A phenylalanine juts from a helix of the target, a type I restriction enzyme HsdR N-terminal domain-containing protein from Ornithobacterium rhinotracheale. Nearby lie a histidine on a strand and a loop carrying a proline and another phenylalanine. A 77-residue minibinder was varied against this site. Every structure and binding effect described here was predicted by computation, and none was measured.

Target sequence: MLTPEEWVRQHVLQFLVRSLNYRPESIGTEIPVKINGLPQRADCIVYQKAQPFILCECKKPEVKITQKTMNQILRYNQEICAPWIYLTNGIQHIVAQWHDGEIQFQPFLPENSI

Starting binder: RILAELTLPKDELPFAPIAIANNRELRAFAEENGVDIEEVKAAVRDLGDEDAEYRDDKIRIEARYDGDTVTVTVYEQ

Computed backbone of the complex, before any changes:
Amino acid sequence: MLTPEEWVRQHVLQFLVRSLNYRPESIGTEIPVKINGLPQRADCIVYQKAQPFILCECKKPEVKITQKTMNQILRYNQEICAPWIYLTNGIQHIVAQWHDGEIQFQPFLPENSI
Amino acid sequence: RILAELTLPKDELPFAPIAIANNRELRAFAEENGVDIEEVKAAVRDLGDEDAEYRDDKIRIEARYDGDTVTVTVYEQ
């Protein structure tokens, strides 16, 4: 039985693979990250050419995506430096490009171009 | 003509707006014709849980249910 958050994560993985053509082998889940020296885990990272390409954070559907939620994924990305960020609770979908600590919101995620 | 089409299990419909926005032909049409992709995403999000459509002077968006699946199609007007 899947928790609500795992349900969202599984559907994000299906979306990345089925709709955006990313290979399952290019997607890491529960990736260890250190934030201010403390161990944390990123939900999902899509890799491209062996480098982080999209950092995904999945929340359960009843969690509203807020500025606090966005700030958390931005802190994770300071260590990961993926050029794309995807934050979702399965209902809200927030996409942003990341460059040197700055973000620009985008209406869509990049497709796998390989 | 059809600009974008996708068929999903209906419990995956909340992902349709972001999936539709990724369609290259729809994005090209939107850029050429002054269609705001965020408004398309909102229209898709608002289609609900039964057959429905949205239309304006440039596009028509249709949701059609077949059992446990839904097909979302964006048409050029």
């Amino acid at each position: 039985m899947l928790t609500p958050e795992e349900w969202v994560r599984q559907h994000v993985l299906q979306f990345l693979v089925r709709s955006l053509n990313y290979r399952p082998e290019s997607i890491g889940t529960e990736i260890p990250v250190k934030i201010n020296g403390l161990p944390q885990r990123a939900d999902c990272i899509v890799y491209q050419k062996a480098q982080p390409f999209i950092l995904c954070e999945c929340k359960k559907p009843e969690v509203k995506i807020t500025q606090k939620t966005m700030n958390q994924i931005l802190r994770y990305n300071q260590e990961i430096c993926a050029p794309w960020i995807y934050l979702t609770n399965g209902i809200q979908h927030i996409v942003a490009q990341w460059h040197d600590g700055e973000i620009q919101f985008q209406p869509f995620l990049p497709e796998n171009s390989i | 003509r059809i600009l974008a089409e996708l068929t999903l299990p209906k419990d995956e419909l909340p992902f349709a707006p972001i999936a539709i926005a990724n369609n290259r032909e729809l994005r090209a049409f939107a850029e050429e014709n002054g269609v705001d992709i965020e408004e398309v995403k909102a229209a898709v999000r608002d289609l609900g849980d039964e057959d429905a459509e949205y239309r304006d002077d440039k596009i028509r968006i249709e949701a059609r249910y077949d059992g446990d699946t839904v097909t979302v199609t964006v048409y050029e007007q």

## Candidate 1

E12Y+F15M+I18V altered the binder's first helix. E12 had touched target H11 and formed a salt bridge with target R18. Binder F15 had nestled among target H11, V12, F15, G90 and H93, and I18 against target F15, H93 and F108.

Predicted binding was greatly diminished, and no reliable pose emerged. Losing a ring and shortening its neighbour may have underfilled the central hydrophobic patch.

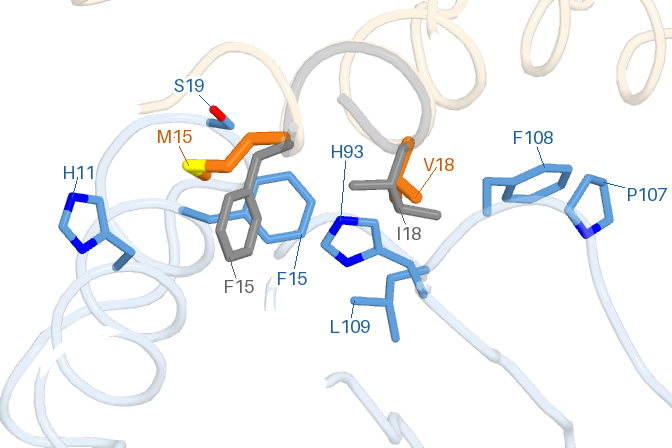
F15M and I18V overlaid on the earlier pose near target H11, F15, H93 and F108, with old side chains gray, new ones orange and target residues blue. Only one of the repeated predictions is pictured each time, with dashes for its possible hydrogen bonds; the text follows the consensus of the predictions, so the two can differ.

## Candidate 2

E12K+A21V+E38D changed the binder's partner for target R18, an alanine that grazed target P107 and F108, and a third-helix glutamate resting on P107.

Modelled binding strength seemed far lower than for the starting design, and the binder could not be placed with confidence. Lysine may have been repelled by target R18, though the other mutations could also have contributed.

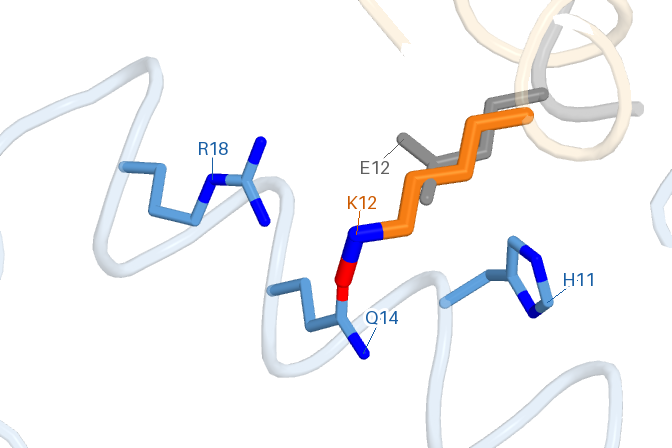
E12K with target H11, Q14 and R18.

## Candidate 3

E12Y+I37L+K41R combined the tyrosine at binder position 12 with two third-helix mutations. I37 had leaned on target P107, and K41 had hydrogen-bonded to that proline's backbone.

Judged against the starting design, the set conferred improved predicted binding and became the best design so far. Y12 lay against target H11 without the salt bridge, and L37 reached target F108 as well as P107. R41 lay along P107 and bonded to the backbones of both target H93 and P107, while binder I18 gained target Y86. Arginine's branched tip can bridge separate carbonyls, a plausible but unisolated source of the gain. Evidently E12Y alone had not doomed candidate 1.

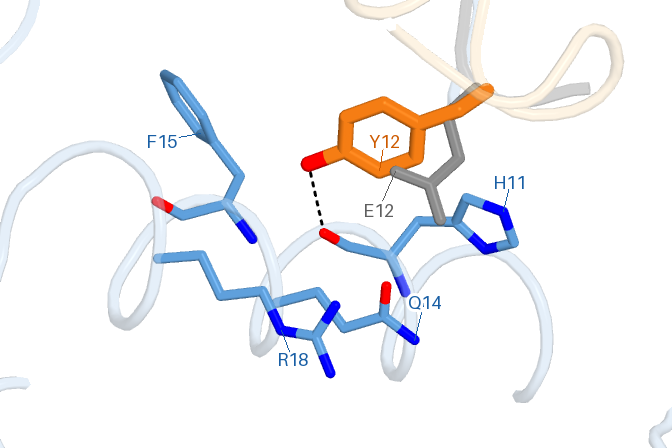
E12Y with target H11, Q14, F15 and R18.

## Candidate 4

N22A+E38M replaced two polar binder residues. N22 had touched target L20 and F108 and hydrogen-bonded to the L109 backbone, while E38 had rested on target P107.

With this pair, the predicted association seemed to deteriorate sharply from the best design so far, leaving no trustworthy pose. Alanine could not supply the hydrogen bond, but whether that mattered was unclear.

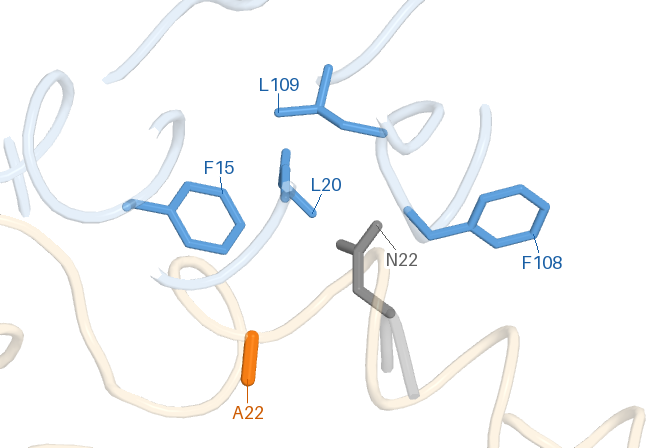
N22A overlaid on the earlier pose beside target F15, L20, F108 and L109.

## Candidate 5

P14A+F15L+R27V changed binder P14, whose backbone bonded to target H93, the central F15, and second-helix R27, which lay against target F108.

In this variant, the computed interaction was severely weakened and no dependable complex formed. Leucine kept the hydrophobicity of phenylalanine but not its broad, flat face, which may have been needed between the target's helix and strand.

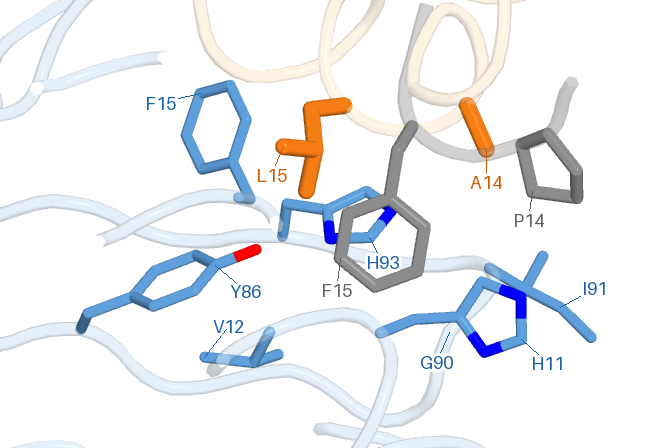
F15L and P14A with target H11, V12, F15, G90 and H93.

## Candidate 6

F15H+R27P+L37V altered the binder's central ring and two residues facing the target loop: R27 at F108, and L37 at P107 and F108.

The combination likely disfavored complex formation strongly, as predicted, with the binder's position left uncertain. Histidine is polar for a site lined by target V12 and F15, and proline may have disrupted the binder's second helix.

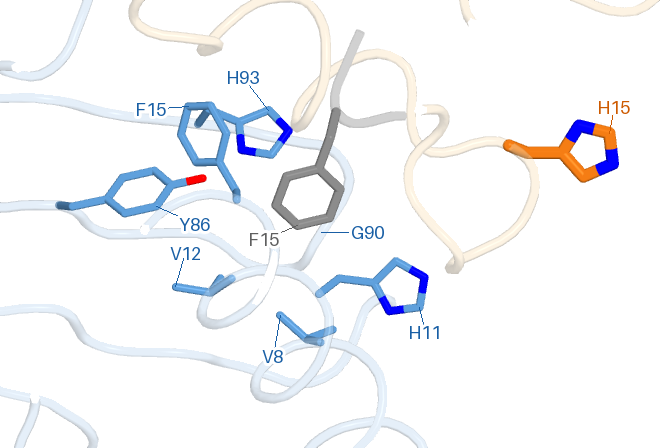
F15H overlaid on the earlier pose among target H11, V12, F15, G90 and H93.

## Candidate 7

Y12I+R27Q+E38R was examined next. Binder Y12, R27 and E38 had contacted target H11, F108 and P107, respectively.

Predicted binding was diminished, although a pose survived. I12 touched target W7 and H11, Q27 kept F108, and R38 met Q106 and P107 while bonding to the target F105 backbone. Binder R24 formed a salt bridge with target E111, but R41 no longer lay along P107. The added contacts brought no advantage, and the one lost did not clearly explain the decline.

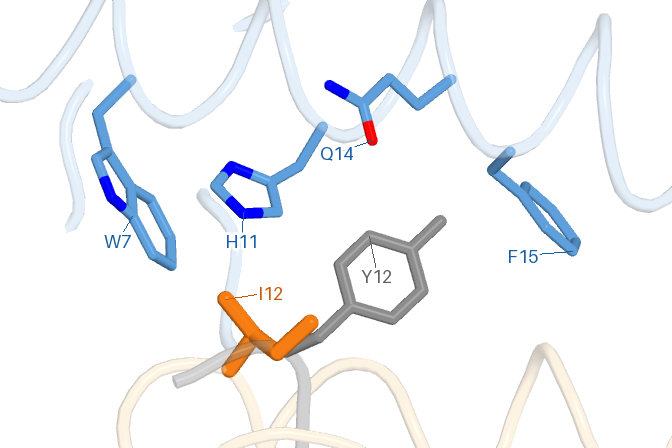
Y12I with target W7, H11, Q14 and F15.

## Candidate 8

L37P+E38D changed adjacent third-helix residues of the binder. Both had covered target P107, and L37 had also reached F108.

Computed binding strength seemed lower than for the best design so far. P37 kept only P107 and D38 scarcely reached it, although binder R24 again paired with target E111. Both replacements were shorter and less suited to a helix, so they probably covered the loop less well.

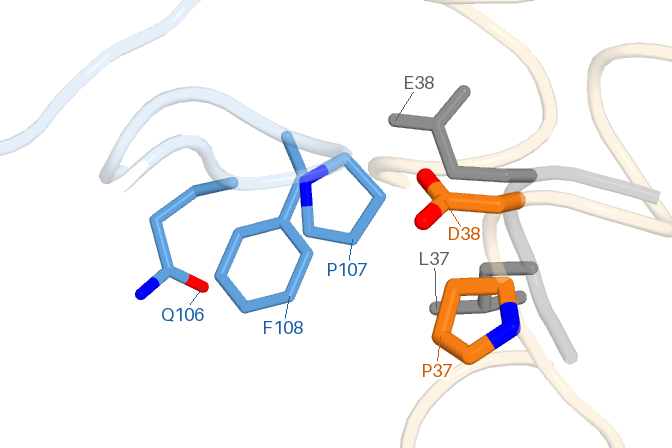
L37P and E38D with target Q106, P107 and F108.

## Candidate 9

I18V+A21P+E38A changed binder I18, seated against target F15, Y86 and H93, along with A21 at the edge of target P107 and F108, and E38 on P107.

Judged against the best design so far, the set conferred much poorer predicted binding, without a credible pose. Proline could have bent the first helix, while valine and alanine offered less surface to the target.

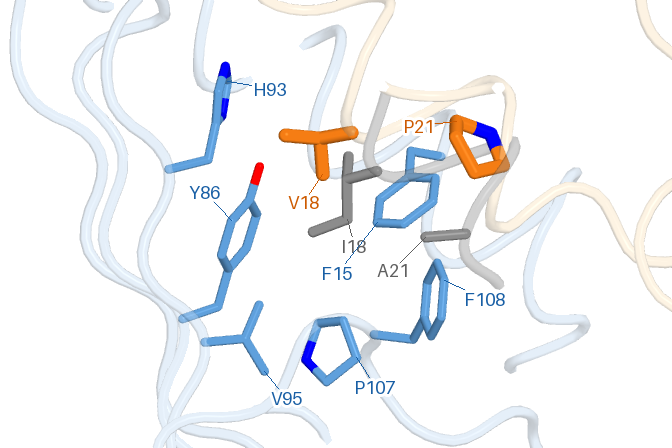
I18V and A21P with target F15, Y86, H93, P107 and F108.

## Candidate 10

P14N+F15L revisited the binder's backbone bond to target H93 and the neighbouring ring enclosed by target H11, V12, F15, G90 and H93.

With these mutations, the modelled association seemed to deteriorate greatly, and placement was unreliable. As in candidate 5, proline and phenylalanine were lost together. Either the proline's rigidity or the ring's shape might have been the missing feature.

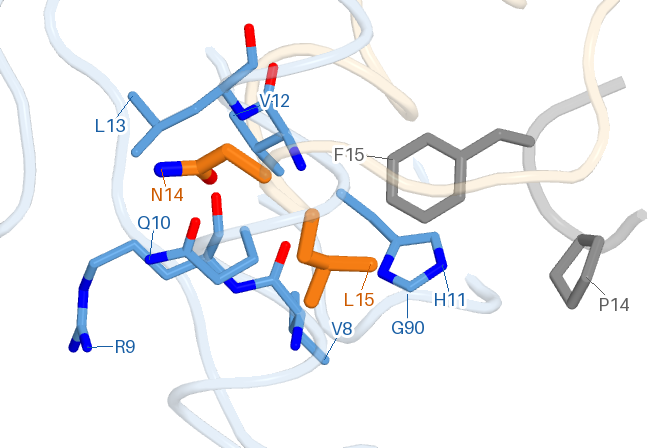
F15L and P14N overlaid on the earlier pose near target H11, V12 and G90.

## Candidate 11

A19M+N22A altered the end of the binder's first helix. A19 had touched target F15, and N22 had met target L20, F108 and the L109 backbone.

In this variant, the predicted interaction was strengthened, making it the best design so far. M19 lay against target F15, while A22 only brushed its former partners. Binder R24 paired with target E111, and I18 lost target Y86. Flexible methionine may have covered the aromatic ring better than alanine could. The N22 hydrogen bond was dispensable here, so its loss was an incomplete explanation for candidate 4.

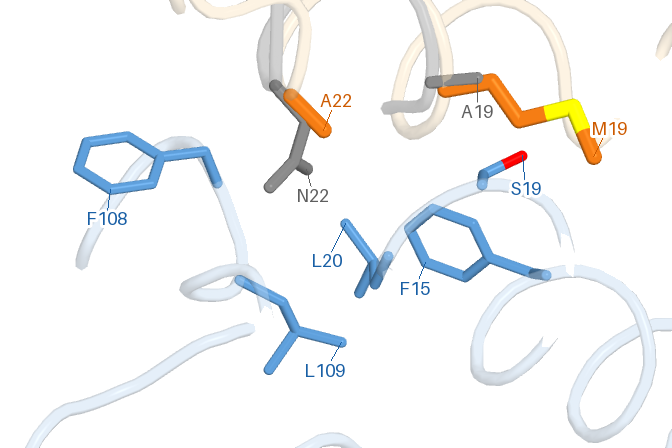
N22A and A19M with target F15, S19, L20, F108 and L109.

## Candidate 12

Y12F+I18T removed a hydroxyl from binder Y12, then touching target H11 and Q14, and introduced one at I18, against target F15 and H93.

The pair was predicted to disfavor complex formation heavily, and no convincing pose was found. A smaller, polar threonine probably suited the hydrophobic patch poorly, though a role for the tyrosine hydroxyl could not be excluded.

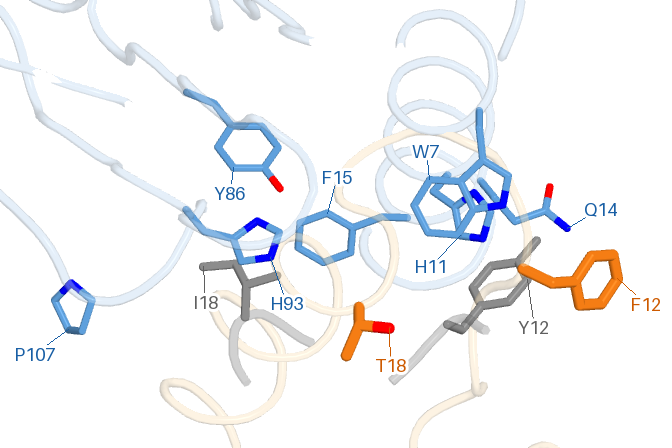
I18T and Y12F overlaid on the earlier pose with target H11, Q14, F15 and H93.

## Candidate 13

A21L+R24N+L37M was examined along the target loop. Binder A21 had skimmed P107 and F108, R24 had formed the salt bridge with E111, and L37 had rested on P107.

Predicted binding was greatly diminished, with no well-defined complex. Asparagine removed the charge pairing, and leucine may have crowded a position where valine and proline had also appeared only in poor candidates.

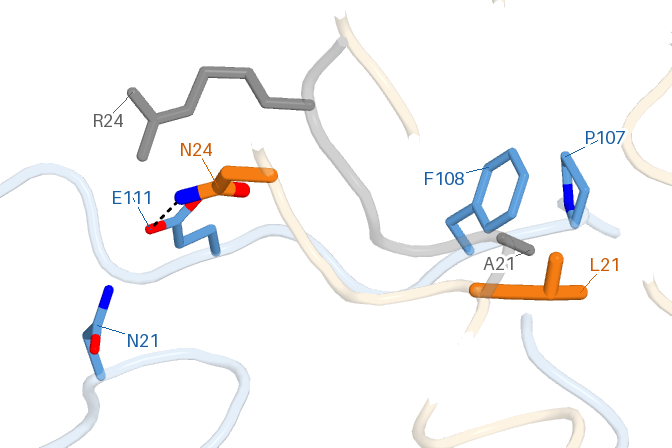
R24N and A21L with target P107, F108 and E111.

## Candidate 14

F29Y+E38M+V40I changed binder E38, on target P107, and two binder residues that had no persistent contact with the target.

Predicted binding strength seemed higher, and this became the best design so far. M38 rested on P107, Y29 and I40 stayed clear of the target, and R41 lay less closely along P107 while keeping its hydrogen bonds. Methionine may have suited the nonpolar proline ring, or the other mutations may have steadied the binder's fold. E38M and N22A were now both present despite faring badly in candidate 4, suggesting that their effects depended on the surrounding sequence.

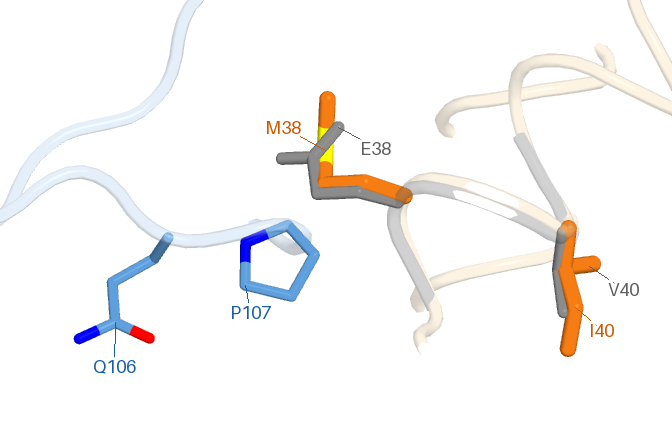
E38M and V40I with target Q106 and P107.

## Candidate 15

D11E+R24I+R27A altered both ends of the interface. Binder D11 had touched target W7 and hydrogen-bonded to H11, while R24 and R27 had engaged target E111 and F108.

Judged against the best design so far, the set conferred far weaker computed binding, and the pose became doubtful. Both arginines were gone, and the longer glutamate may have misplaced the bond to target H11.

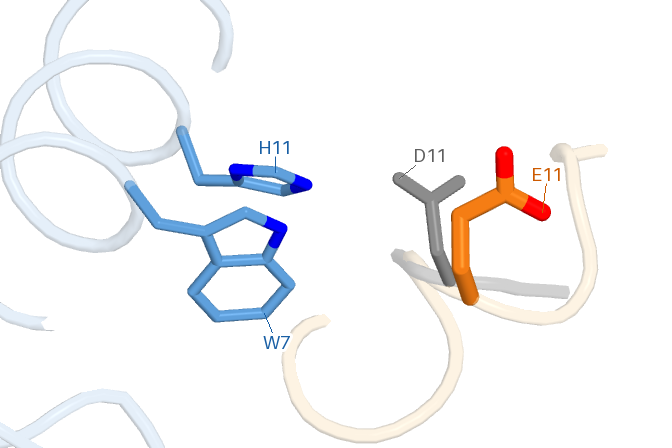
D11E overlaid on the earlier pose with target W7 and H11.

## Candidate 16

I18G+R24P+L37F changed a residue in each binder helix. I18 had contacted target F15 and H93, R24 target E111, and L37 target P107.

With these mutations, the predicted association seemed to deteriorate steeply, and no pose could be trusted. Glycine probably left a cavity and loosened the helix, while proline could not replace the salt bridge.

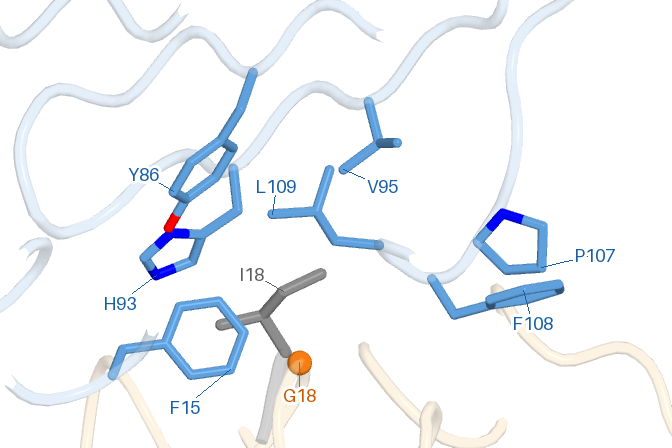
I18G overlaid on the earlier pose near target F15, Y86, H93 and F108.

## Candidate 17

P14V+R27E+R41K changed binder P14, bonded to target H93, R27, against target F108, and R41, bonded to the target H93 and P107 backbones.

In this variant, the modelled interaction was drastically weakened, without a secure placement. Lysine had reached only P107 in the starting design, so the bridge to H93 was probably lost, but the other mutations clouded the attribution.

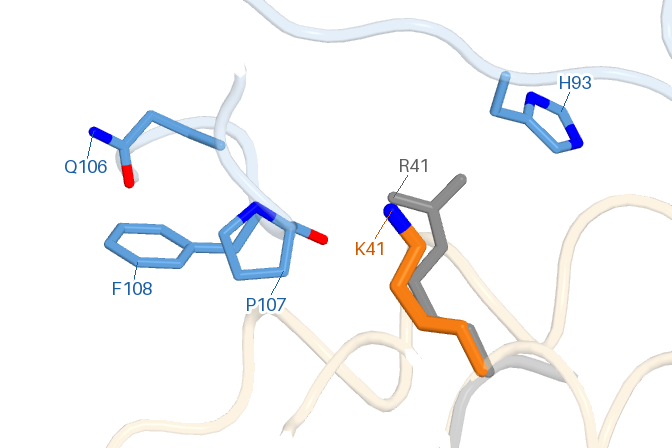
R41K overlaid on the earlier pose with target H93, Q106, P107 and F108.

## The best design and what the target wants

Candidate 14 was the best overall, carrying E12Y+A19M+N22A+F29Y+I37L+E38M+V40I+K41R. Its predicted binding was far better than that of the starting design, and its interface was modelled with confidence.

Final binder: RILAELTLPKDYLPFAPIMIAANRELRAYAEENGVDLMEIRAAVRDLGDEDAEYRDDKIRIEARYDGDTVTVTVYEQ

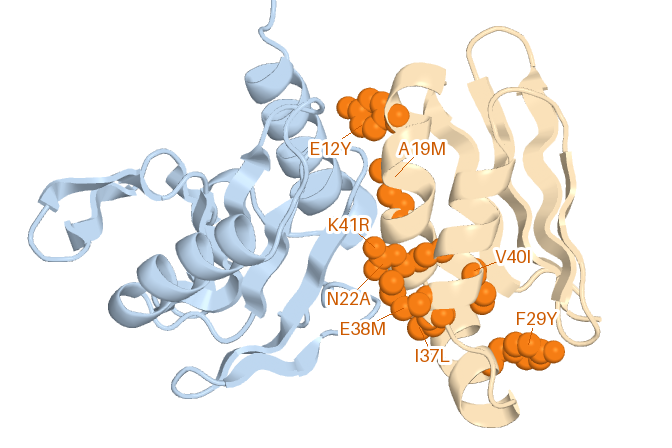
The final complex, with the target pale blue, the binder pale orange and side chains that differ from the start as orange spheres.

The predictions favored a hydrophobic first helix: binder F15 among target H11, V12, G90 and H93, I18 against target F15 and H93, and methionine at 19 over target F15. Beside these, they favored binder P14 with its backbone bond to target H93, and D11 and Y12 at target H11.

Along the target loop, they favored leucine at binder position 37 and methionine at 38 over P107. Arginines suited three binder positions: 24 for the charge of target E111, 27 against F108, and 41 for the H93 and P107 backbones.

The predictions disfavored smaller or more polar residues at binder positions 15 and 18, anything larger than alanine at 21, new prolines within the helices, and loss of those arginines. Because every candidate carried several mutations, these preferences remained inferences from combinations.